How can a small helical protein grip a surface that mixes charged arginines, polar histidines, exposed backbone and small hydrophobic patches? That was the problem posed by our target, a HicA family toxin from a type II toxin-antitoxin system of an unclassified Frankia.

The target sequence was: MCRPCWVEHFPLVRRPVLAKAARVLAALKRDGWVEVRRNGSHRVLVRGDQRGVWAYHDGVDLGGPAMAHVARHFGYTLDELRRLERGDRGR

The starting minibinder, 92 residues long, was: MKIETLEDFKEELAEDLKASVEGFPEVESAEELFREGELLLDHYRALLEEWLEDEELEGVSRGEIVRAFLRFVEEKNRVLREFEEENFAKAA

The predicted pose of the binder on its target:
């Protein structure tokens, strides 16, 4: 007796450039950033003696330009931040 | 990074714009470029708001700070328009 077997494949159209803002925030927190203040339209995060400010909007996709300036602001290369966002450890 | 002077603020804005430009090649349409420009503007606004909340704005007038902000918004718009024209220009 053959039981139904299906494989659902969600092909990712090649979009390595878009990232959900929520995923980026989660990645920063996994890499040690702690949100210490939320002020109006932005969040302040701290890691050790480093501080970053980000105008976070829930539900927003970040393209290449946004990813790049967030990466620079928090002390990453663009490539590092994309790896962190995808779930890689930032070691 | 520490913003203590007007020149620090100007430098921070310039570096953030320069960093954003690194991501421009990934943009696929003028509409996407515009949305990315709005995100950068929001970032500039957040930096401005955080710095204006600093109770020690010694030696720098708020008018000078606001003018520096507006100048970089204009520069951001110019940079985006140039990229749009070079890469997404519509037929005349």

All structures and outcomes here were predicted rather than measured, and real binding may differ. Each mutant was built on the best design so far, the template, and compared with it. Substitutions were always in the binder, and the partners they touched always belonged to the target.

The first mutant carried E12V, E26K and E49L. In helix 1, E12 and E26 had formed salt bridges with target R72 and R82, and in helix 2, E49 had hydrogen-bonded to H42. Versus the template, it was predicted to bind far worse. No reliable pose emerged, perhaps because three acids were lost against a basic surface.

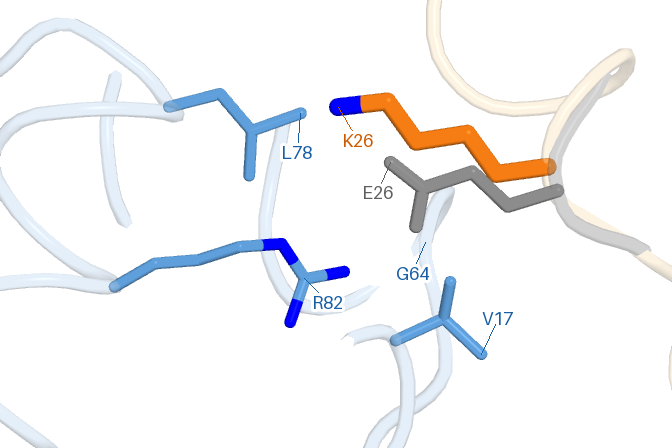
E26K laid onto the template's pose near target G64 and R82, with the old side chain gray, the new one orange and target residues blue. The close-ups each come from a single predicted structure, whose polar contacts are dashed; the text counts only contacts that most of the models share.

Next came S20H, H43N and L80M. S20 had grazed target P65, H43 had rested on H69, and L80 had no lasting partner. For predicted binding, the set was very harmful. H20 hydrogen-bonded to the backbone of P65, and N43 to that of A55 while still touching H69. These contacts did not explain the loss.

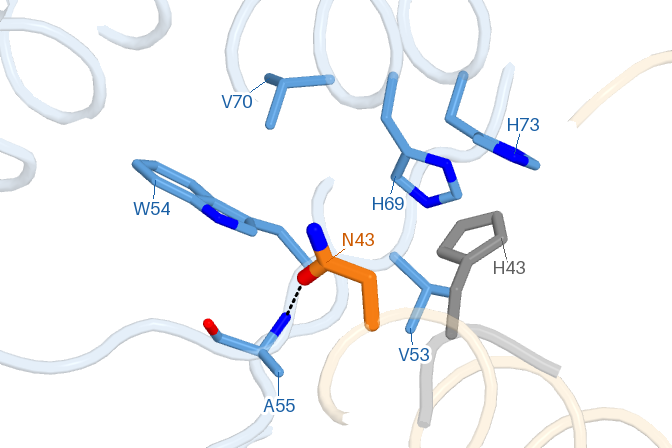
H43N beside target A55, H69 and H73.

In M1F, E36I and E49M, the old M1 had brushed target H73, E36 had hydrogen-bonded to the backbone of G63 and A66, and E49 to H42. With these substitutions, the modelled association seemed to deteriorate sharply. The binder could not be placed with confidence. One plausible cause was that an isoleucine side chain cannot accept hydrogen bonds.

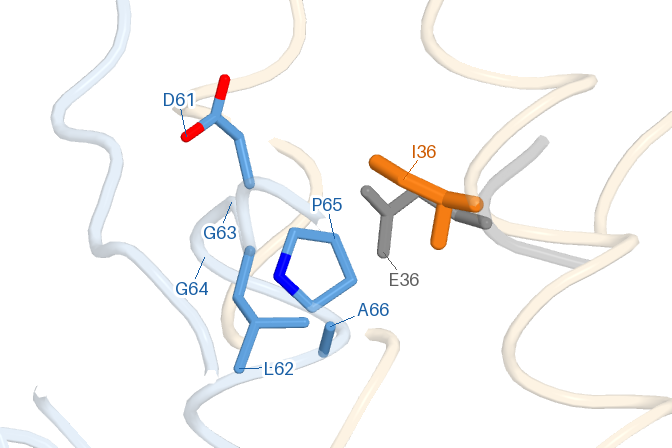
E36I near target G63, P65 and A66.

A14S, D16T and L40F changed a noncontacting alanine, an aspartate paired with target R72, and a leucine lying against H69. When modelled, they appeared to impair binding. T16 touched H69, and F40 touched both P65 and H69, so the added packing evidently did not offset the cost of the combination.

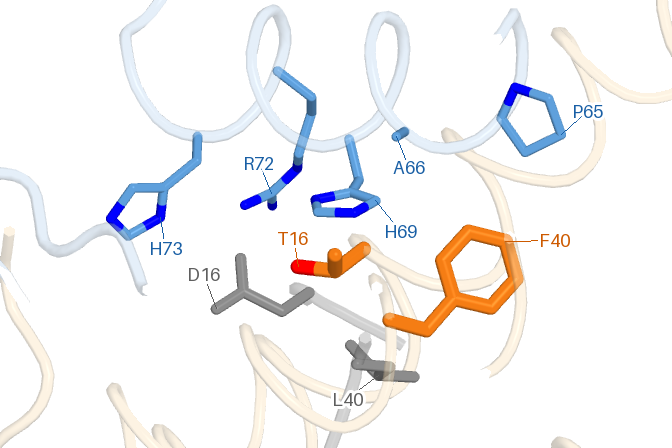
D16T and L40F with target P65, H69 and R72.

Then came S20F, L39G and E50D. S20 had skimmed target P65, L39 had covered V60, L62 and A66, and E50 had engaged R37, R51, H42, V44 and V53. This mutant was expected to bind worse than the template. F20 lay against P65 and H69, but G39 gave up the hydrophobic patch, and D50 kept its salt bridges while losing H42 and V44. Those losses probably outweighed any gain.

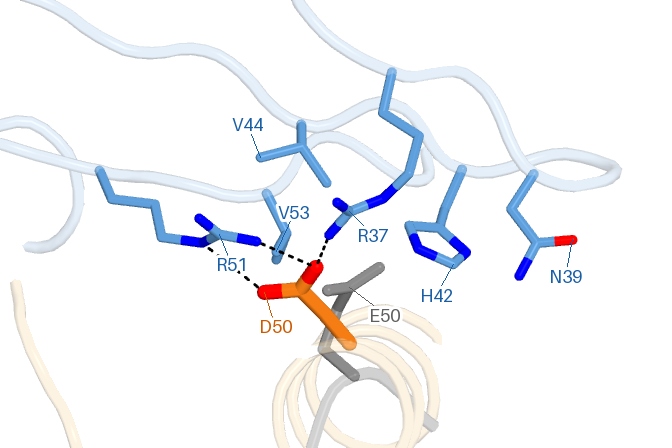
E50D among target R37, H42, R51 and V53.

In E15Q, D16S and E55N, the old E15 had just reached target R72, D16 had formed a salt bridge with it, and E55 had no steady partner. For predicted binding, the trio was beneficial, and it became the template. S16 hydrogen-bonded to H69, and binder L47 gained contact with V53. Three acids had gone, which suggested that the placement of charge mattered more than its total.

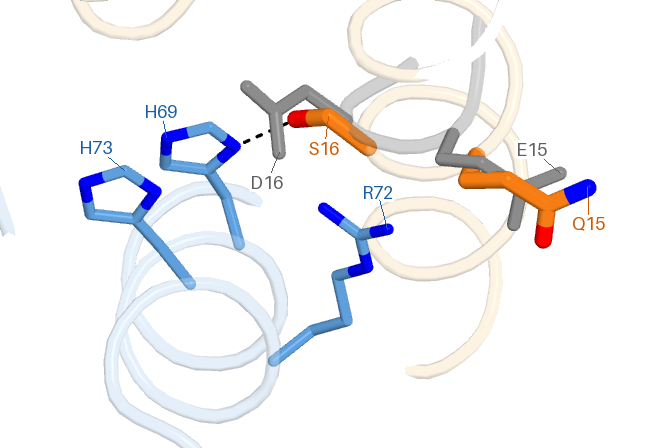
D16S and E15Q with target H69, R72 and H73.

On that template, E12Y, F24E and D42Y replaced a salt bridge to target R72, packing against P65 and a glancing contact with A55. The computed association seemed to deteriorate greatly. Y12 met H69 and H73, and Y42 met A55, but E24 sat near the target's D79. Repulsion between those acids likely compounded the lost salt bridge and proline contact.

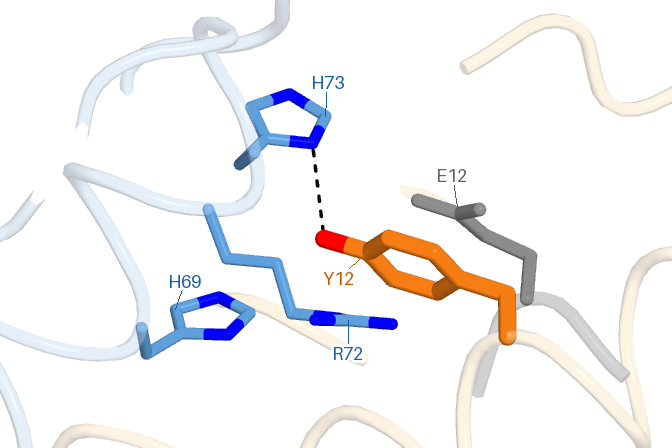
E12Y near target H69, R72 and H73.

E12G, E26D and D54E altered three salt-bridging residues: E12 had paired with target R72, E26 with R82, and D54 with R37 and R51. In the model, they appeared to impair binding. G12 had no stable contact, D26 kept R82 but left R14 and G64, and E54 kept only R51. The thinner charge network was a likely cause.

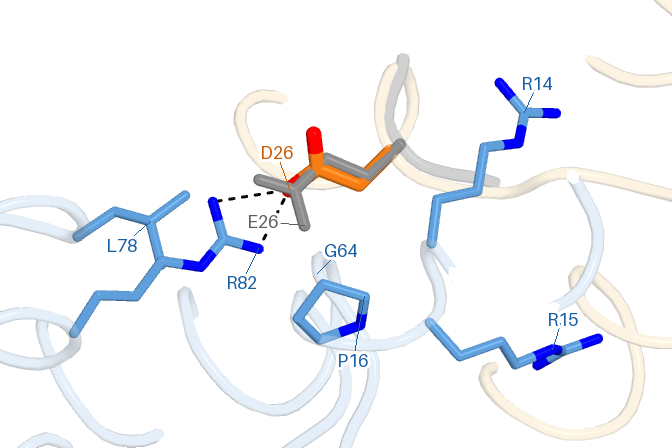
E26D with target R14, G64 and R82.

S20W, L40T and H43F changed residues that had together covered target P65 and H69, with H43 also hydrogen-bonding to H69. Against the template, predicted binding was far worse. W20 stayed on P65, T40 nearly let go of H69, and F43 lay against W54, A55, H69 and V70. The binder shifted, which suggested that the redistributed bulk fitted poorly.

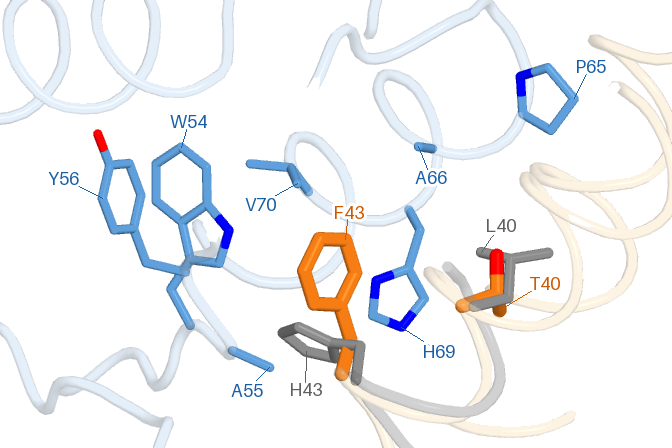
H43F and L40T beside target W54, A55, P65 and H69.

With E22W, E50D and E53Y, the contacts at stake were E22 on target L78, E50 on R37, N39, H42, V44 and V53, and E53 on N39. For computed binding, the set was very harmful. W22 hardly reached L78, Y53 leaned on R37, and D50 held only R51 and V53. The lost hydrogen bonds to N39 and H42 may have mattered.

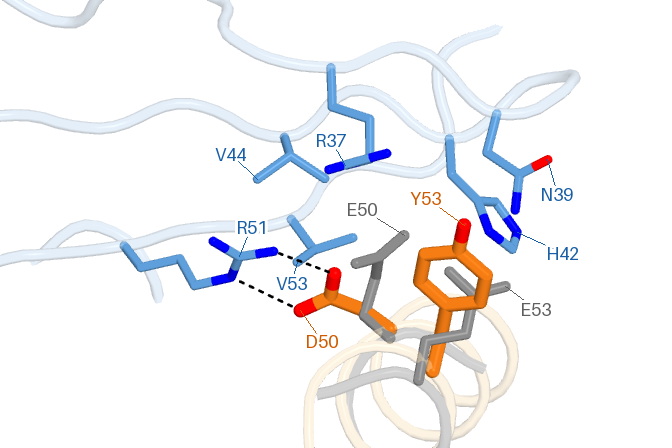
E50D and E53Y among target R37, N39, H42 and R51.

E22L, L40P and E50R replaced the residues facing target L78, the P65 and H69 pair, and the patch around R37. The predicted association seemed to deteriorate severely, leaving no trustworthy pose. Proline could have disrupted helix 2, and arginine could have been repelled by the target's own arginines.

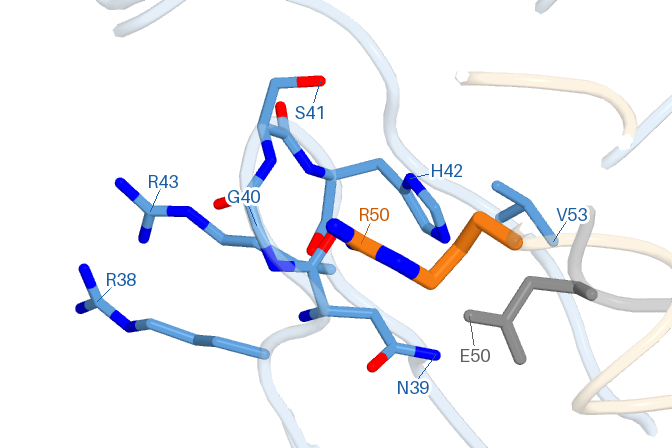
E50R laid onto the template's pose near target N39, H42 and V53.

Next were E26D, E32S and E36Q. E26 had touched target R14, G64 and R82, E32 had grazed L18, and E36 had held the backbone of G63 and A66. As modelled, the mutant appeared to bind less well. Q36 kept the same contacts, D26 lost R14, and S32 had no partner. Weaker hydrogen bonds from a neutral amide were one possible explanation.

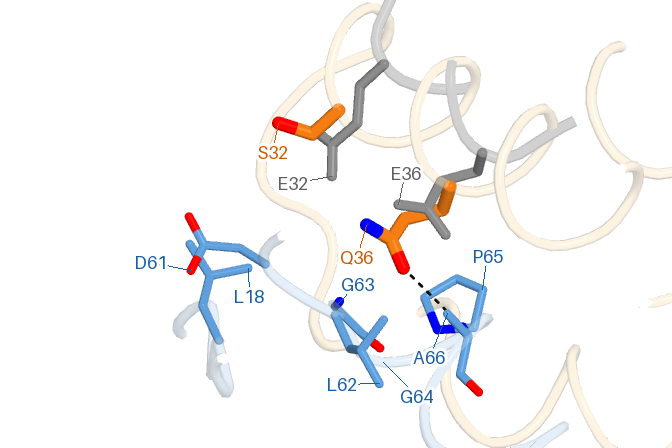
E36Q and E32S with target L18, G63 and A66.

In V27I, E36K and L39H, the old V27 had touched target P65, E36 the neighbouring backbone, and L39 the patch of Y56, V60, L62 and A66. Versus the template, this mutant was expected to bind far worse. Its placement was uncertain, but lysine cannot accept hydrogen bonds as glutamate does, and histidine was probably too polar for that patch.

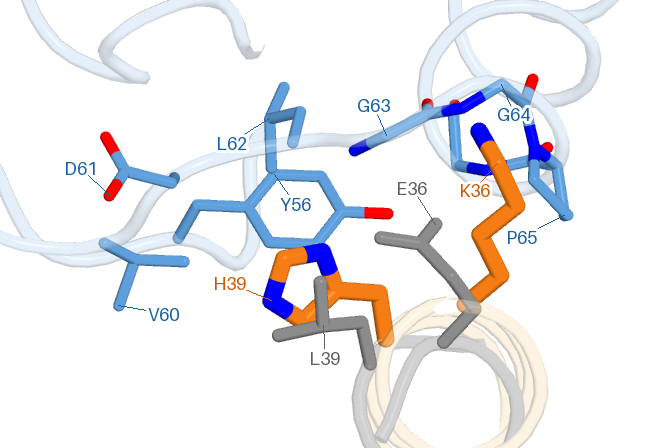
E36K and L39H laid onto the template's pose near target Y56, L62, G63 and A66.

S20Q, V27M and D54E changed two residues resting on target P65 and an acid paired with R37 and R51. For predicted binding, they were very harmful. All those contacts survived, and M27 added G63, but binder L39 lost L62 and A66. The longer side chains may have disturbed the neighbouring fit.

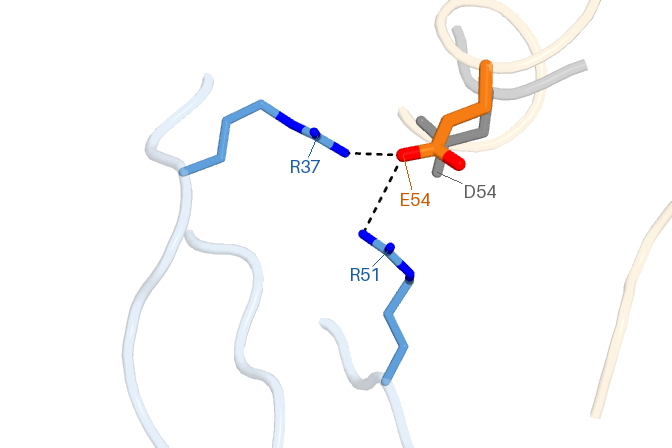
D54E with target R37 and R51.

E26L, E36F and L40V replaced the partners of target R82, the backbone of G63 and A66, and the P65 and H69 pair. The modelled association seemed to deteriorate markedly. L26 touched G64, F36 spread over P65, A66 and H69, and V40 kept H69. Nonpolar packing apparently could not stand in for the salt bridge and hydrogen bonds.

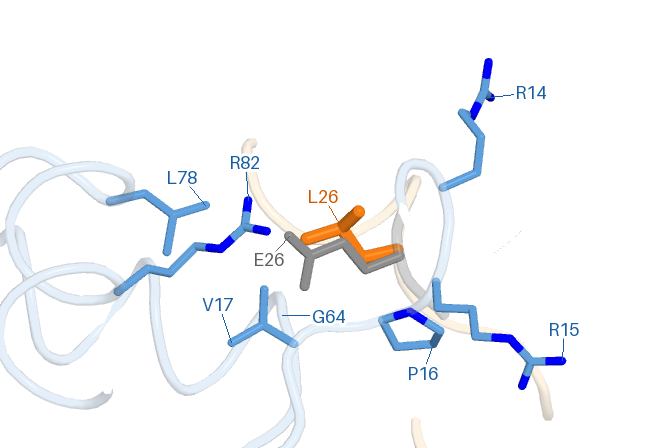
E26L beside target R14, G64 and R82.

In L40Q, E50L and D54Q, the leucine had lain on target P65 and H69, and both acids had paired with R37, D54 also with R51. When modelled, these substitutions appeared to impair binding greatly. Q40 kept H69, L50 touched V44, R51 and V53, and Q54 only brushed R51. Binder E53 picked up R37, seemingly too little to replace the lost salt bridges.

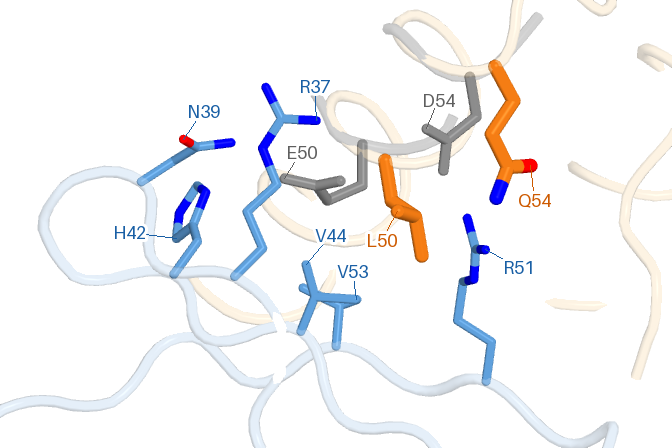
E50L and D54Q among target R37, V44, R51 and V53.

Then came E11R, S20F and W51Y. Of the old residues, only S20 had a steady partner, target P65. Versus the template, this mutant was predicted to bind better, and it was kept. F20 covered both P65 and H69, while binder R11 and Y51 made no lasting contact. Binder M1 gained a backbone hydrogen bond to target R51, and S16 lost its bond to H69. The phenyl ring plausibly helped, although no mutant tested it alone.

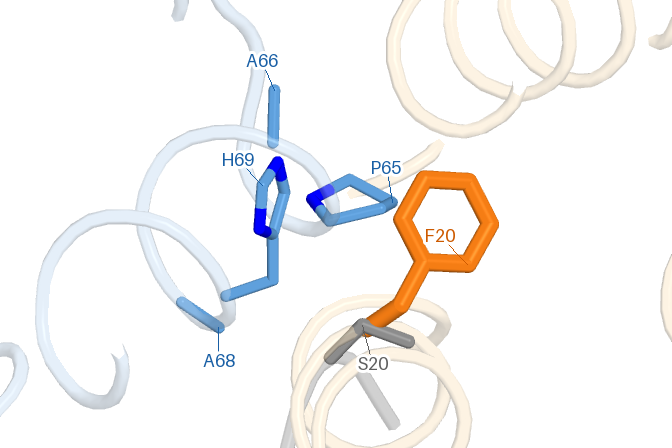
S20F with target P65 and H69.

That mutant was the best overall. It carried E11R, E15Q, D16S, S20F, W51Y and E55N, had a confidently modelled interface, and was predicted to bind far better than the starting design.

Its sequence was: MKIETLEDFKRELAQSLKAFVEGFPEVESAEELFREGELLLDHYRALLEEYLEDNELEGVSRGEIVRAFLRFVEEKNRVLREFEEENFAKAA

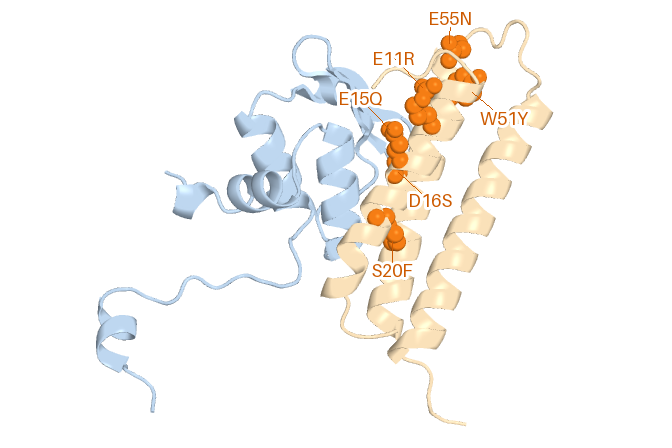
The whole final complex, with the target pale blue, the binder pale orange and side chains that differ from the start as orange spheres.

So what did this target want? The predictions favored acids placed against its arginines: binder E12 at R72, E26 at R82, and E50 and D54 at R37 and R51. They also favored glutamate at binder position 36 for the backbone of G63 and A66, and at 49 for H42. Between these polar anchors lay fitted packing, with binder F20, F24 and V27 around P65, L39 on the patch around L62, and F20, L40 and H43 against H69. Neutral polar residues suited binder positions 15 and 16.

Because substitutions came in threes, each preference remained an inference. Still, the predictions disfavored mutants that removed, reversed or resized the anchoring acids, put glycine, proline or polar residues in place of the binder's L39 and L40, or brought an acid close to the target's D79.